Nanobody mutants against L-rhamnose mutarotase

The target is L-rhamnose mutarotase from the Terrabacteria group: MTRVCFQLRIDPDRLDEYRHRHAAVWPEMLRELEASGRRNYSLFLRPDGLLIGYYETDSATASDAHLAQSRVAAIWEEYMADLFVGRSGRADQAAITLEEVFHLEDQLAELDQHHPHAGTTPPLDDSDPNEGER

The starting binder is a nanobody, numbered sequentially along its chain: QVQLQESGGGLVQAGGSLRLSCAVSGSISELYQMDWYRQAPGKQRELVASLTRDGITNYADSVKGRFTITRDNAKNTVYLQMNSLKPEDTAVYYCHAIELDLSESPRLNQYWGQGTQVTVSS

Folding the sequences together gives this model.
Amino acid sequence: MTRVCFQLRIDPDRLDEYRHRHAAVWPEMLRELEASGRRNYSLFLRPDGLLIGYYETDSATASDAHLAQSRVAAIWEEYMADLFVGRSGRADQAAITLEEVFHLEDQLAELDQHHPHAGTTPPLDDSDPNEGER
Amino acid sequence: QVQLQESGGGLVQAGGSLRLSCAVSGSISELYQMDWYRQAPGKQRELVASLTRDGITNYADSVKGRFTITRDNAKNTVYLQMNSLKPEDTAVYYCHAIELDLSESPRLNQYWGQGTQVTVSS
């Protein structure tokens, strides 16, 4: 499972139209996003036109390849193209991917692995000494 | 080919009402979405109202509560009822349609009318 966060720039004079076009995204486009392996996909819009996207996937490379080959996605991007600042072409190919610097559950899992809670059996009984004795 | 022809524009005093019509050549029920746009002098064309085939409507904040988009499938016509008109509503109003063709070669077709002038005097 990979978490992906990206950003794009929307024309700040066209934000209402951006919202209108996303209020009922084409069912065929929704199915293409699902088929590409994207889950928990949300878009967030700042009033100055900064767009932040977040999704989860098993393979970002496979997801990007699927959408790059999709005729439905290409038509959707053609429909959306006039709303992006300083661009021609597909918005999904011009997005800037952001670096993940913190994930709470990853760090909590590290704590549980090194500091088992009360009622948790220590790994010594598990026959896997490499994990519990290093 | 789909052709769109607007009518119903004109001069009206502030606070008045107008109803715009958009006659569609062919079957309106096969269009994915119908929209009204407007363009005031010196400004960009903006979306005013939209209506999907499934009946979902959206409105620009500036017209919400005053304008209503509807359709009559039997007459192949889309309407924009404009109430409580303001001088700021003065613009050329355009009908717009989206046909989504998902057959052998999926493609998007967009159609525009020629526009109808709406002038709201103060």
């Amino acid at each position: 499972m990979t978490r992906v966060c990206f950003q794009l720039r929307i024309d700040p004079d066209r934000l209402d139209e951006y919202r209108h076009r996303h209020a009922a995204v084409w069912p065929e486009m929704l199915r293409e996003l699902e088929a590409s392996g994207r889950r928990n996909y949300s878009l967030f819009l700042r009033p100055d036109g900064l767009l932040i996207g977040y999704y989860e996937t098993d393979s970002a490379t496979a997801s990007d390849a699927h959408l790059a080959q999709s005729r439905v996605a290409a038509i959707w991007e053609e429909y959306m193209a006039d709303l992006f600042v300083g661009r021609s072409g597909r918005a999904d190919q011009a997005a800037i991917t952001l670096e993940e610097v913190f994930h709470l559950e990853d760090q909590l899992a590290e704590l549980d692995q090194h500091h088992p809670h009360a009622g948790t059996t220590p790994p010594l009984d598990d026959s896997d000494p490499n994990e519990g004795e290093r | 080919q789909v052709q769109l022809q607007e009518s119903g524009g004109g001069l009206v005093q502030a606070g008045g009402s107008l109803r715009l019509s958009c006659a569609v050549s062919g079957s309106i029920s096969e269009l994915y979405q119908m929209d009204w746009y407007r363009q005031a002098p010196g400004k960009q064309r903006e979306l005013v109202a939209s209506l999907t085939r499934d009946g979902i409507t959206n409105y620009a904040d500036s017209v919400k509560g005053r304008f209503t988009i509807t359709r009559d499938n039997a007459k192949n016509t889309v309407y924009l009822q404009m109430n409580s008109l303001k001088p700021e509503d003065t613009a050329v109003y355009y009908c717009h349609a989206i046909e989504l063709d998902l057959s052998e070669s999926p493609r998007l077709n967009q159609y525009w009318g020629q526009g109808t002038q709406v002038t709201v005097s103060s």

Every structure and outcome here comes from computer prediction, not from an assay.

Does mutating the binder's Gln110 to Ile, at a CDR3 position that grazes target Tyr79, enhance binding? No, predicted binding is essentially unaltered. Ile110 finds no lasting contact, while binder Glu104 gains a backbone hydrogen bond to target Arg71 and binder Leu108 loses target Trp26. Position 110 seems peripheral, and the starting design stays.

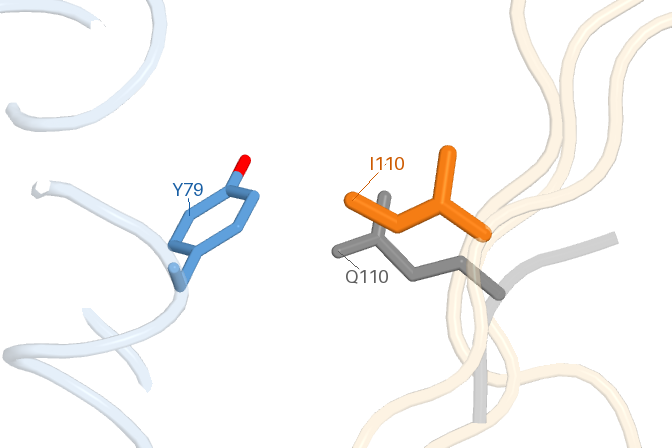
Gln110 to Ile near target Tyr79, with the old side chain gray, the new one orange and target residues blue. In every panel, a dashed line is a polar contact in that particular model; the text counts only contacts that most of the models share.

Is there any binding benefit from Leu102 to Ser, which replaces a CDR3 side chain resting against target Glu28? None, it is a predicted liability. The mutant has no reliable pose, so its contacts cannot be read. A small polar serine probably cannot supply the nonpolar surface that leucine offers.

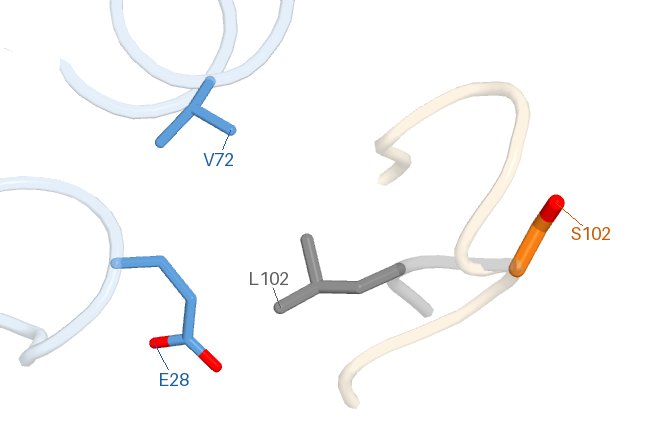
Leu102 to Ser, laid onto the earlier pose, with target Glu28 and Val72.

How does Ser50 to Thr, at a CDR2 position with no stable target contact, affect affinity? Predicted affinity increases. Thr50 hydrogen bonds to and packs against the target's helical His20, probably because it keeps a hydroxyl while adding a methyl group. Binder Asn58 and Glu104 gain backbone hydrogen bonds to target His20 and Arg71 respectively, and binder Leu108 trades target Trp26 for Glu78. This mutant becomes the best design so far.

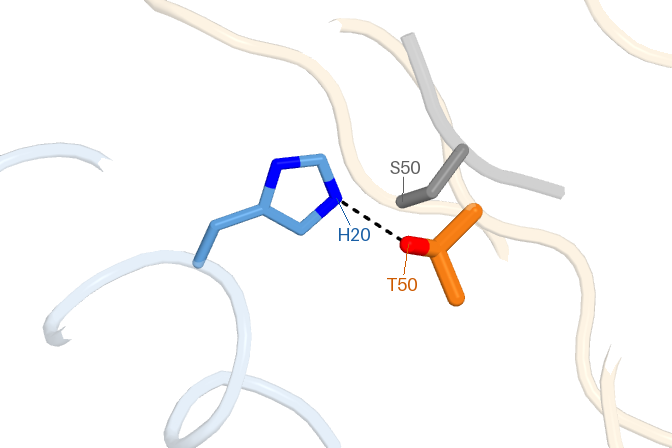
Ser50 to Thr beside target His20.

Does Leu108 to Val, in CDR3 against target Ile75, Glu78 and Tyr79, enhance binding? No, it reduces predicted binding. Valine touches the same three residues and binder Tyr37 gains packing on target Glu17. However, binder Gln33 loses hydrogen bonds to target Trp26 and Tyr79, and binder Asn58 loses its bond to target His20. The shorter side chain may make the nanobody sit differently.

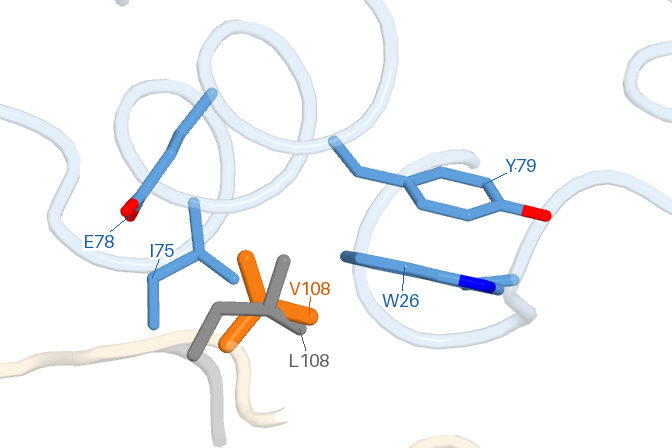
Leu108 to Val among target Trp26, Ile75, Glu78 and Tyr79.

Is there any benefit from Glu104 to Pro, where the CDR3 backbone hydrogen bonds to target Arg71? None, the prediction is weaker binding, with no dependable pose. Proline restricts the backbone and lacks an amide hydrogen, so it may disturb the loop shape that meets this arginine.

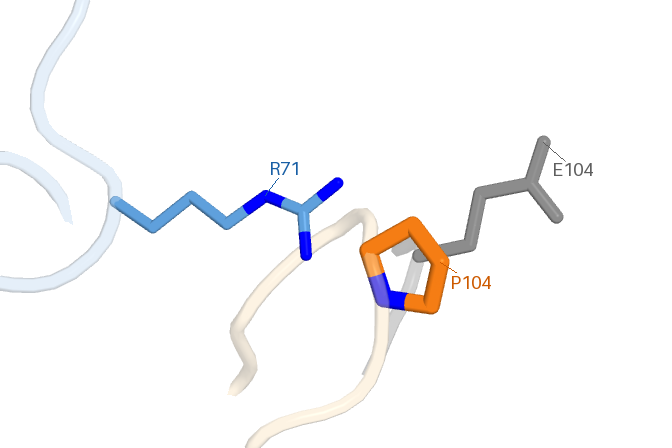
Glu104 to Pro, laid onto the earlier pose, with target Arg71.

What does Ile56 to Gln, at a CDR2 position that only brushes target Ala24, do to affinity? It has no discernible effect on predicted affinity. Glutamine brushes the same alanine, suggesting a site exposed enough to accept polar or nonpolar side chains. Ile56 stays.

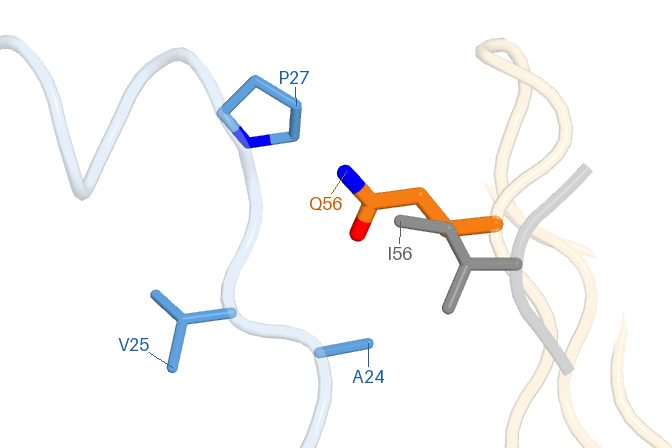
Ile56 to Gln near target Ala24, Val25 and Pro27.

Do Arg53 to Tyr, Leu102 to Arg and Glu104 to Arg together enhance binding? Beforehand, Arg53 in CDR2 forms a salt bridge with target Glu28, Leu102 now rests on target Val72, and Glu104 has its backbone bond to target Arg71. No, predicted binding falls sharply, and no credible pose emerges. Removing the salt bridge and bringing two positive charges near the target's arginine could both hurt, but this mutant cannot apportion the blame.

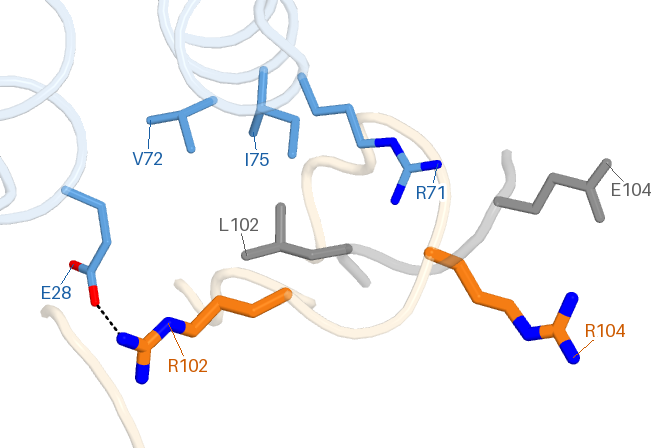
Leu102 to Arg and Glu104 to Arg with target Glu28, Arg71, Val72 and Ile75.

Is there any benefit from Arg107 to Ile, at a CDR3 position in slight contact with target Ile75? None, it is a predicted liability. Ile107 makes no steady contact, and hydrogen bonds disappear from binder Gln33 to target Tyr79 and from binder Thr50 and Asn58 to target His20. The local contacts do not explain these distant losses, though a side chain branched close to the backbone may reshape the loop.

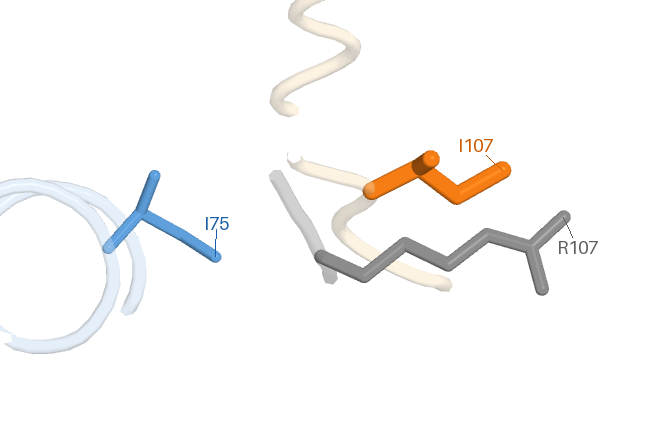
Arg107 to Ile near target Ile75.

How does Leu102 to Ile, replacing the side chain that lies on target Val72, affect affinity? Predicted affinity stays about level. Isoleucine only skims target Arg71 and Ile75, but its similar size and nonpolar character seem to suffice where serine did not. The best design so far keeps leucine.

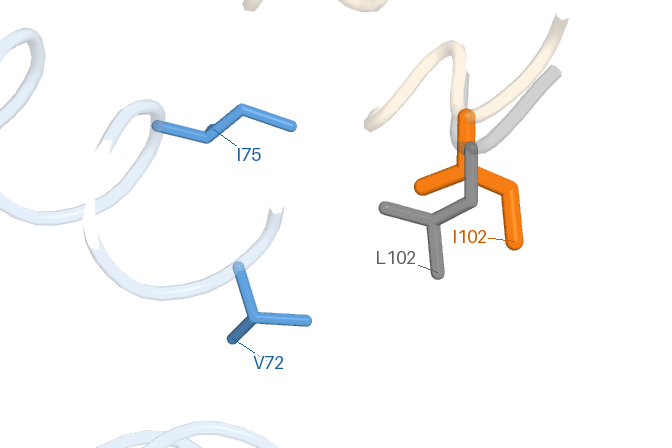
Leu102 to Ile beside target Val72 and Ile75.

Does Asn58 to Val enhance binding, given that this CDR2 asparagine packs against target His20 and makes a backbone hydrogen bond to it? Yes, it greatly enhances predicted binding. Val58 lacks that bond but packs against both His20 and Ala23 of the target. A compact nonpolar side chain probably suits the histidine ring and alanine methyl better than an amide, which is costly to strip of water. This is now the best design so far, carrying Thr50 and Val58.

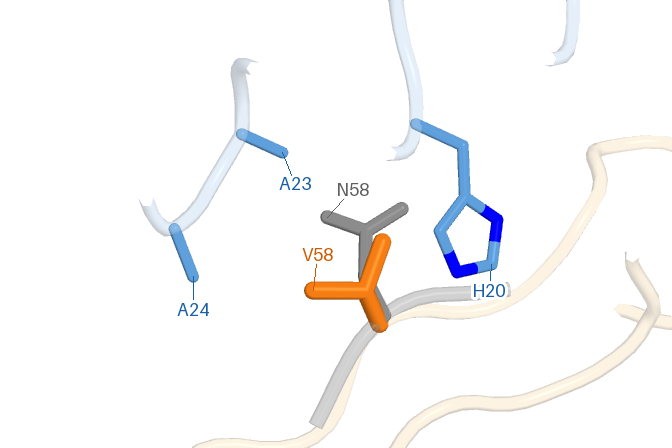
Asn58 to Val with target His20, Ala23 and Ala24.

Is there any benefit from combining Ile98 to Leu, Leu102 to Phe and Arg107 to Gly in CDR3? The old residues lie on target Tyr79, rest on target Val72 and graze target Ile75, respectively. Yes, there is a predicted benefit, and all three are carried forward. Leu98 keeps Tyr79, and Gly107 lightly touches target Arg71 and Ile75. Phe102 packs against target Trp26, Glu28, Val72 and Ile75, with a backbone hydrogen bond to Arg71. Binder Asp101 gains a backbone bond to that arginine as binder Ser103 loses one, and binder Pro106 comes off target Arg71 and Ile75. The aromatic ring plausibly fills a largely nonpolar pocket, but no single mutation can be credited.

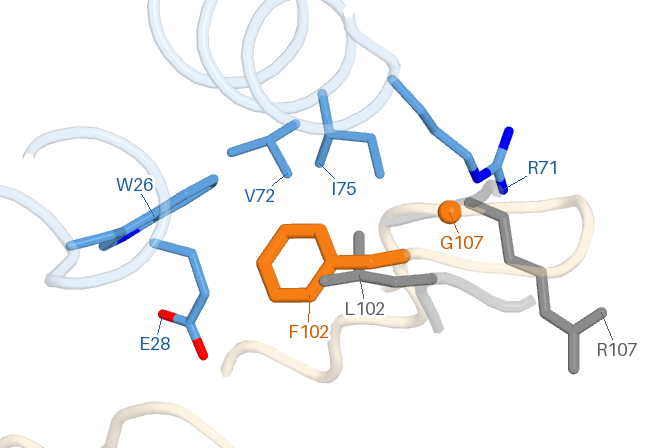
Leu102 to Phe and Arg107 to Gly with target Trp26, Glu28, Arg71, Val72 and Ile75.

What do Phe102 to Arg, Ser105 to Trp and Gly107 to Asp together do to affinity? Phe102 occupies that pocket, while Ser105 and Gly107 both skim target Arg71 and Gly107 also skims Ile75. Predicted affinity decreases steeply. Arg102 holds no contact, Trp105 only grazes target Arg71, and Asp107 lies loosely by target Ile75 and Glu78. Binder Leu100 leaves target Trp26 for Ile75, which binder Leu108 also picks up. An emptied pocket and like charges near Glu78 are possible causes, not separable here.

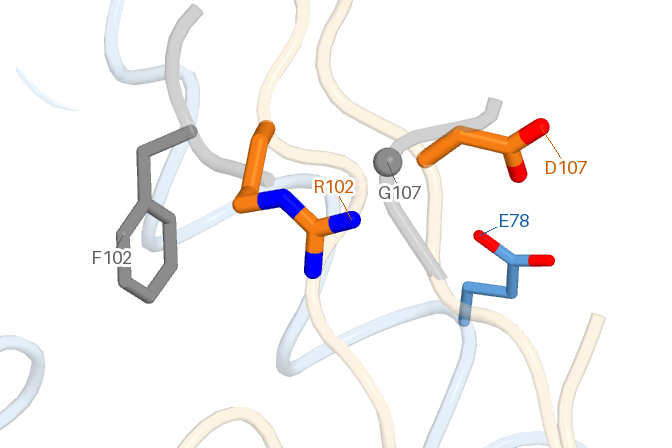
Phe102 to Arg and Gly107 to Asp near target Glu78, with the old binder laid onto the new pose.

Does Phe102 to Arg alone, replacing the ring between target Trp26, Glu28, Val72 and Ile75, enhance binding? No, it greatly reduces predicted binding, so this mutation is enough for a large loss. Arg102 settles on nothing. Binder Tyr32 loses packing on target Glu28, binder Glu104 loses its bond to target Arg71, and binder Leu100 again moves from target Trp26 to Ile75. A new hydrogen bond from binder Gln33 to target Trp26 does not compensate. A positive charge probably fits poorly in a nonpolar pocket bordered by an arginine.

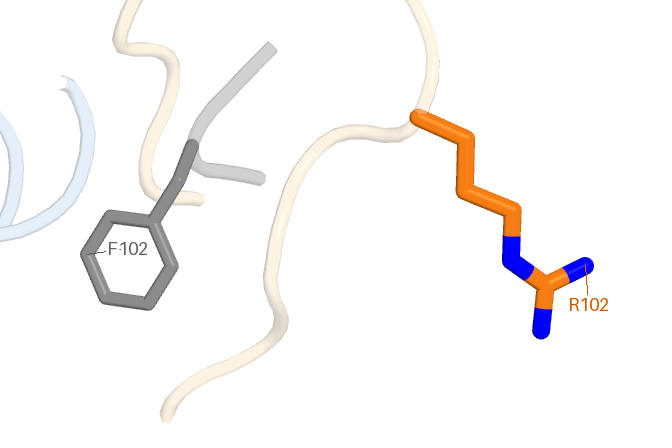
Phe102 to Arg, with the old binder laid onto the new pose and no target residue close enough to draw.

Is there any benefit from Ile56 to Val, Leu100 to Tyr and Ser105 to Ala? Ile56 brushes target Ala24, Leu100 in CDR3 packs against target Trp26, and Ser105 grazes target Arg71. No benefit and no harm are predicted, and none of the three is kept. Val56 packs on Ala24, Tyr100 keeps Trp26, and Ala105 still grazes Arg71. Binder Gln33 and Leu98 gain contact with target Trp26 and binder Asp54 with target Pro27, while binder Tyr32 loses target Trp26 and Glu28. These gains and losses may cancel.

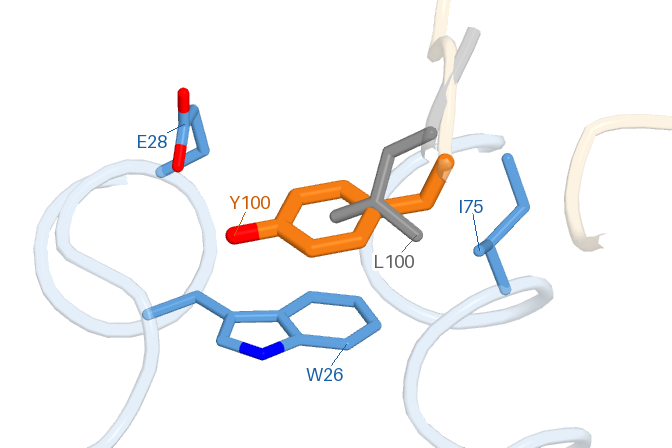
Leu100 to Tyr with target Trp26, Glu28 and Ile75.

How does Phe102 to Asn, at the pocket lined by target Trp26, Val72 and Ile75, affect affinity? Predicted affinity decreases. Asn102 has no lasting contact and binder Leu100 loses target Trp26, although binder Gln33 bonds to that tryptophan and binder Leu108 reaches target Ile75. The amide is probably too short and polar for the pocket, even without a charge.

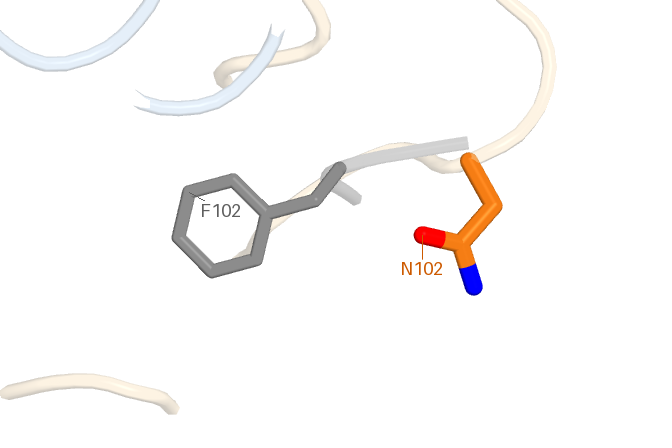
Phe102 to Asn, with the old binder laid onto the new pose and no target residue near enough to show.

Do Leu98 to Met, Leu100 to Gly and Ser103 to Glu enhance binding? These CDR3 residues pack on target Tyr79, pack on target Trp26 and graze target Arg71, respectively. No, predicted binding is much weaker. Met98 and Glu103 keep their predecessors' contacts and binder Leu108 gains target Ile75, but Gly100 holds nothing, and binder Asp101 and Phe102 lose their backbone bonds to target Arg71. Glycine may uncover the tryptophan and loosen the loop, though it is not tested alone.

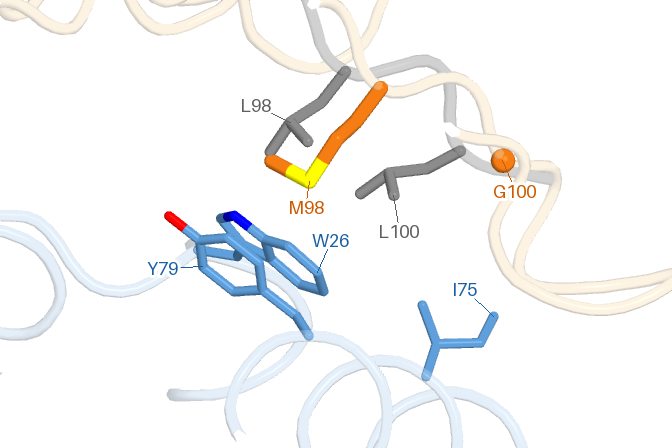
Leu98 to Met and Leu100 to Gly with target Trp26, Ile75 and Tyr79.

Is there any benefit from Phe102 to His, a different ring where phenylalanine spans target Trp26, Glu28, Val72 and Ile75? None, it is a predicted liability. His102 merely brushes target Arg71, and binder Asp101 loses its bond to that residue. Binder Gln33 again gains target Trp26, and binder Leu108 gains target Ile75. Histidine is smaller and more polar, so aromaticity alone seems insufficient.

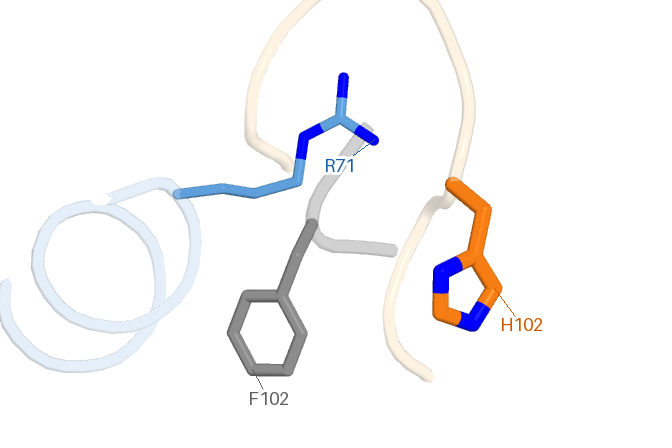
Phe102 to His near target Arg71, with the old binder laid onto the new pose.

What does Ser103 to Arg, at a CDR3 position in slight contact with target Arg71, do to affinity? There is no discernible predicted effect. Arg103 touches that residue just as lightly, and its flexible side chain can presumably keep its charge in solvent. Serine stays.

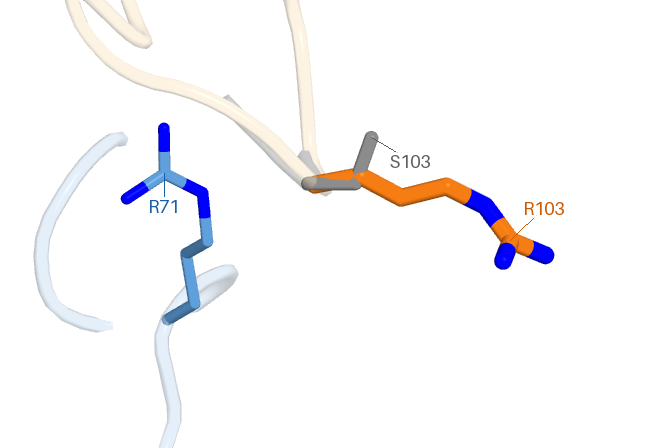
Ser103 to Arg near target Arg71.

The best design overall carries Ser50 to Thr, Asn58 to Val, Ile98 to Leu, Leu102 to Phe and Arg107 to Gly. It is predicted to bind far better than the start, with a confidently modelled interface: QVQLQESGGGLVQAGGSLRLSCAVSGSISELYQMDWYRQAPGKQRELVATLTRDGITVYADSVKGRFTITRDNAKNTVYLQMNSLKPEDTAVYYCHALELDFSESPGLNQYWGQGTQVTVSS

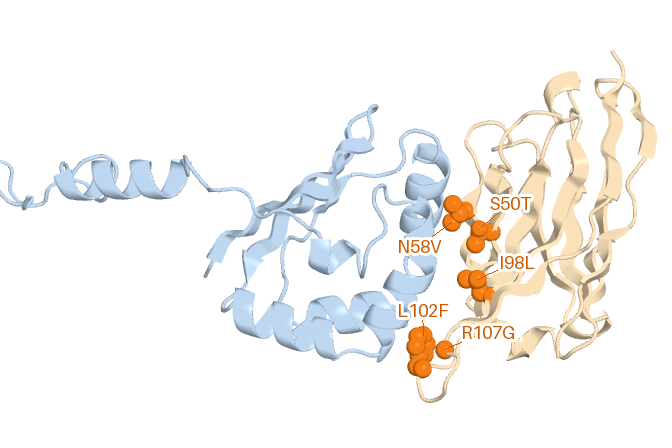
The final complex, with the target pale blue, the binder pale orange and side chains that differ from the start as orange spheres.

The predictions favor close packing on two parts of this target. On the helix bearing target Glu17, His20 and Ala23, they favor threonine at binder position 50, for a hydrogen bond plus packing, and compact nonpolar valine at 58. Framework residues Tyr37 and Leu47 of the binder complete that patch.

Around target Trp26, Val72, Ile75 and Tyr79, they favor substantial nonpolar side chains from CDR3: phenylalanine at 102, leucine or perhaps tyrosine at 100, leucine or isoleucine at 98, and leucine rather than valine at 108. The favored design also holds target Glu28 with binder Tyr32 and Arg53, and target Arg71 with the backbone of binder residues 101, 102 and 104.

The predictions disfavor polar or charged residues at binder position 102, proline at 104, isoleucine at 107 and, less certainly, glycine at 100. The substitutions tried singly at binder positions 56, 103 and 110, on the edge of the interface, make little predicted difference.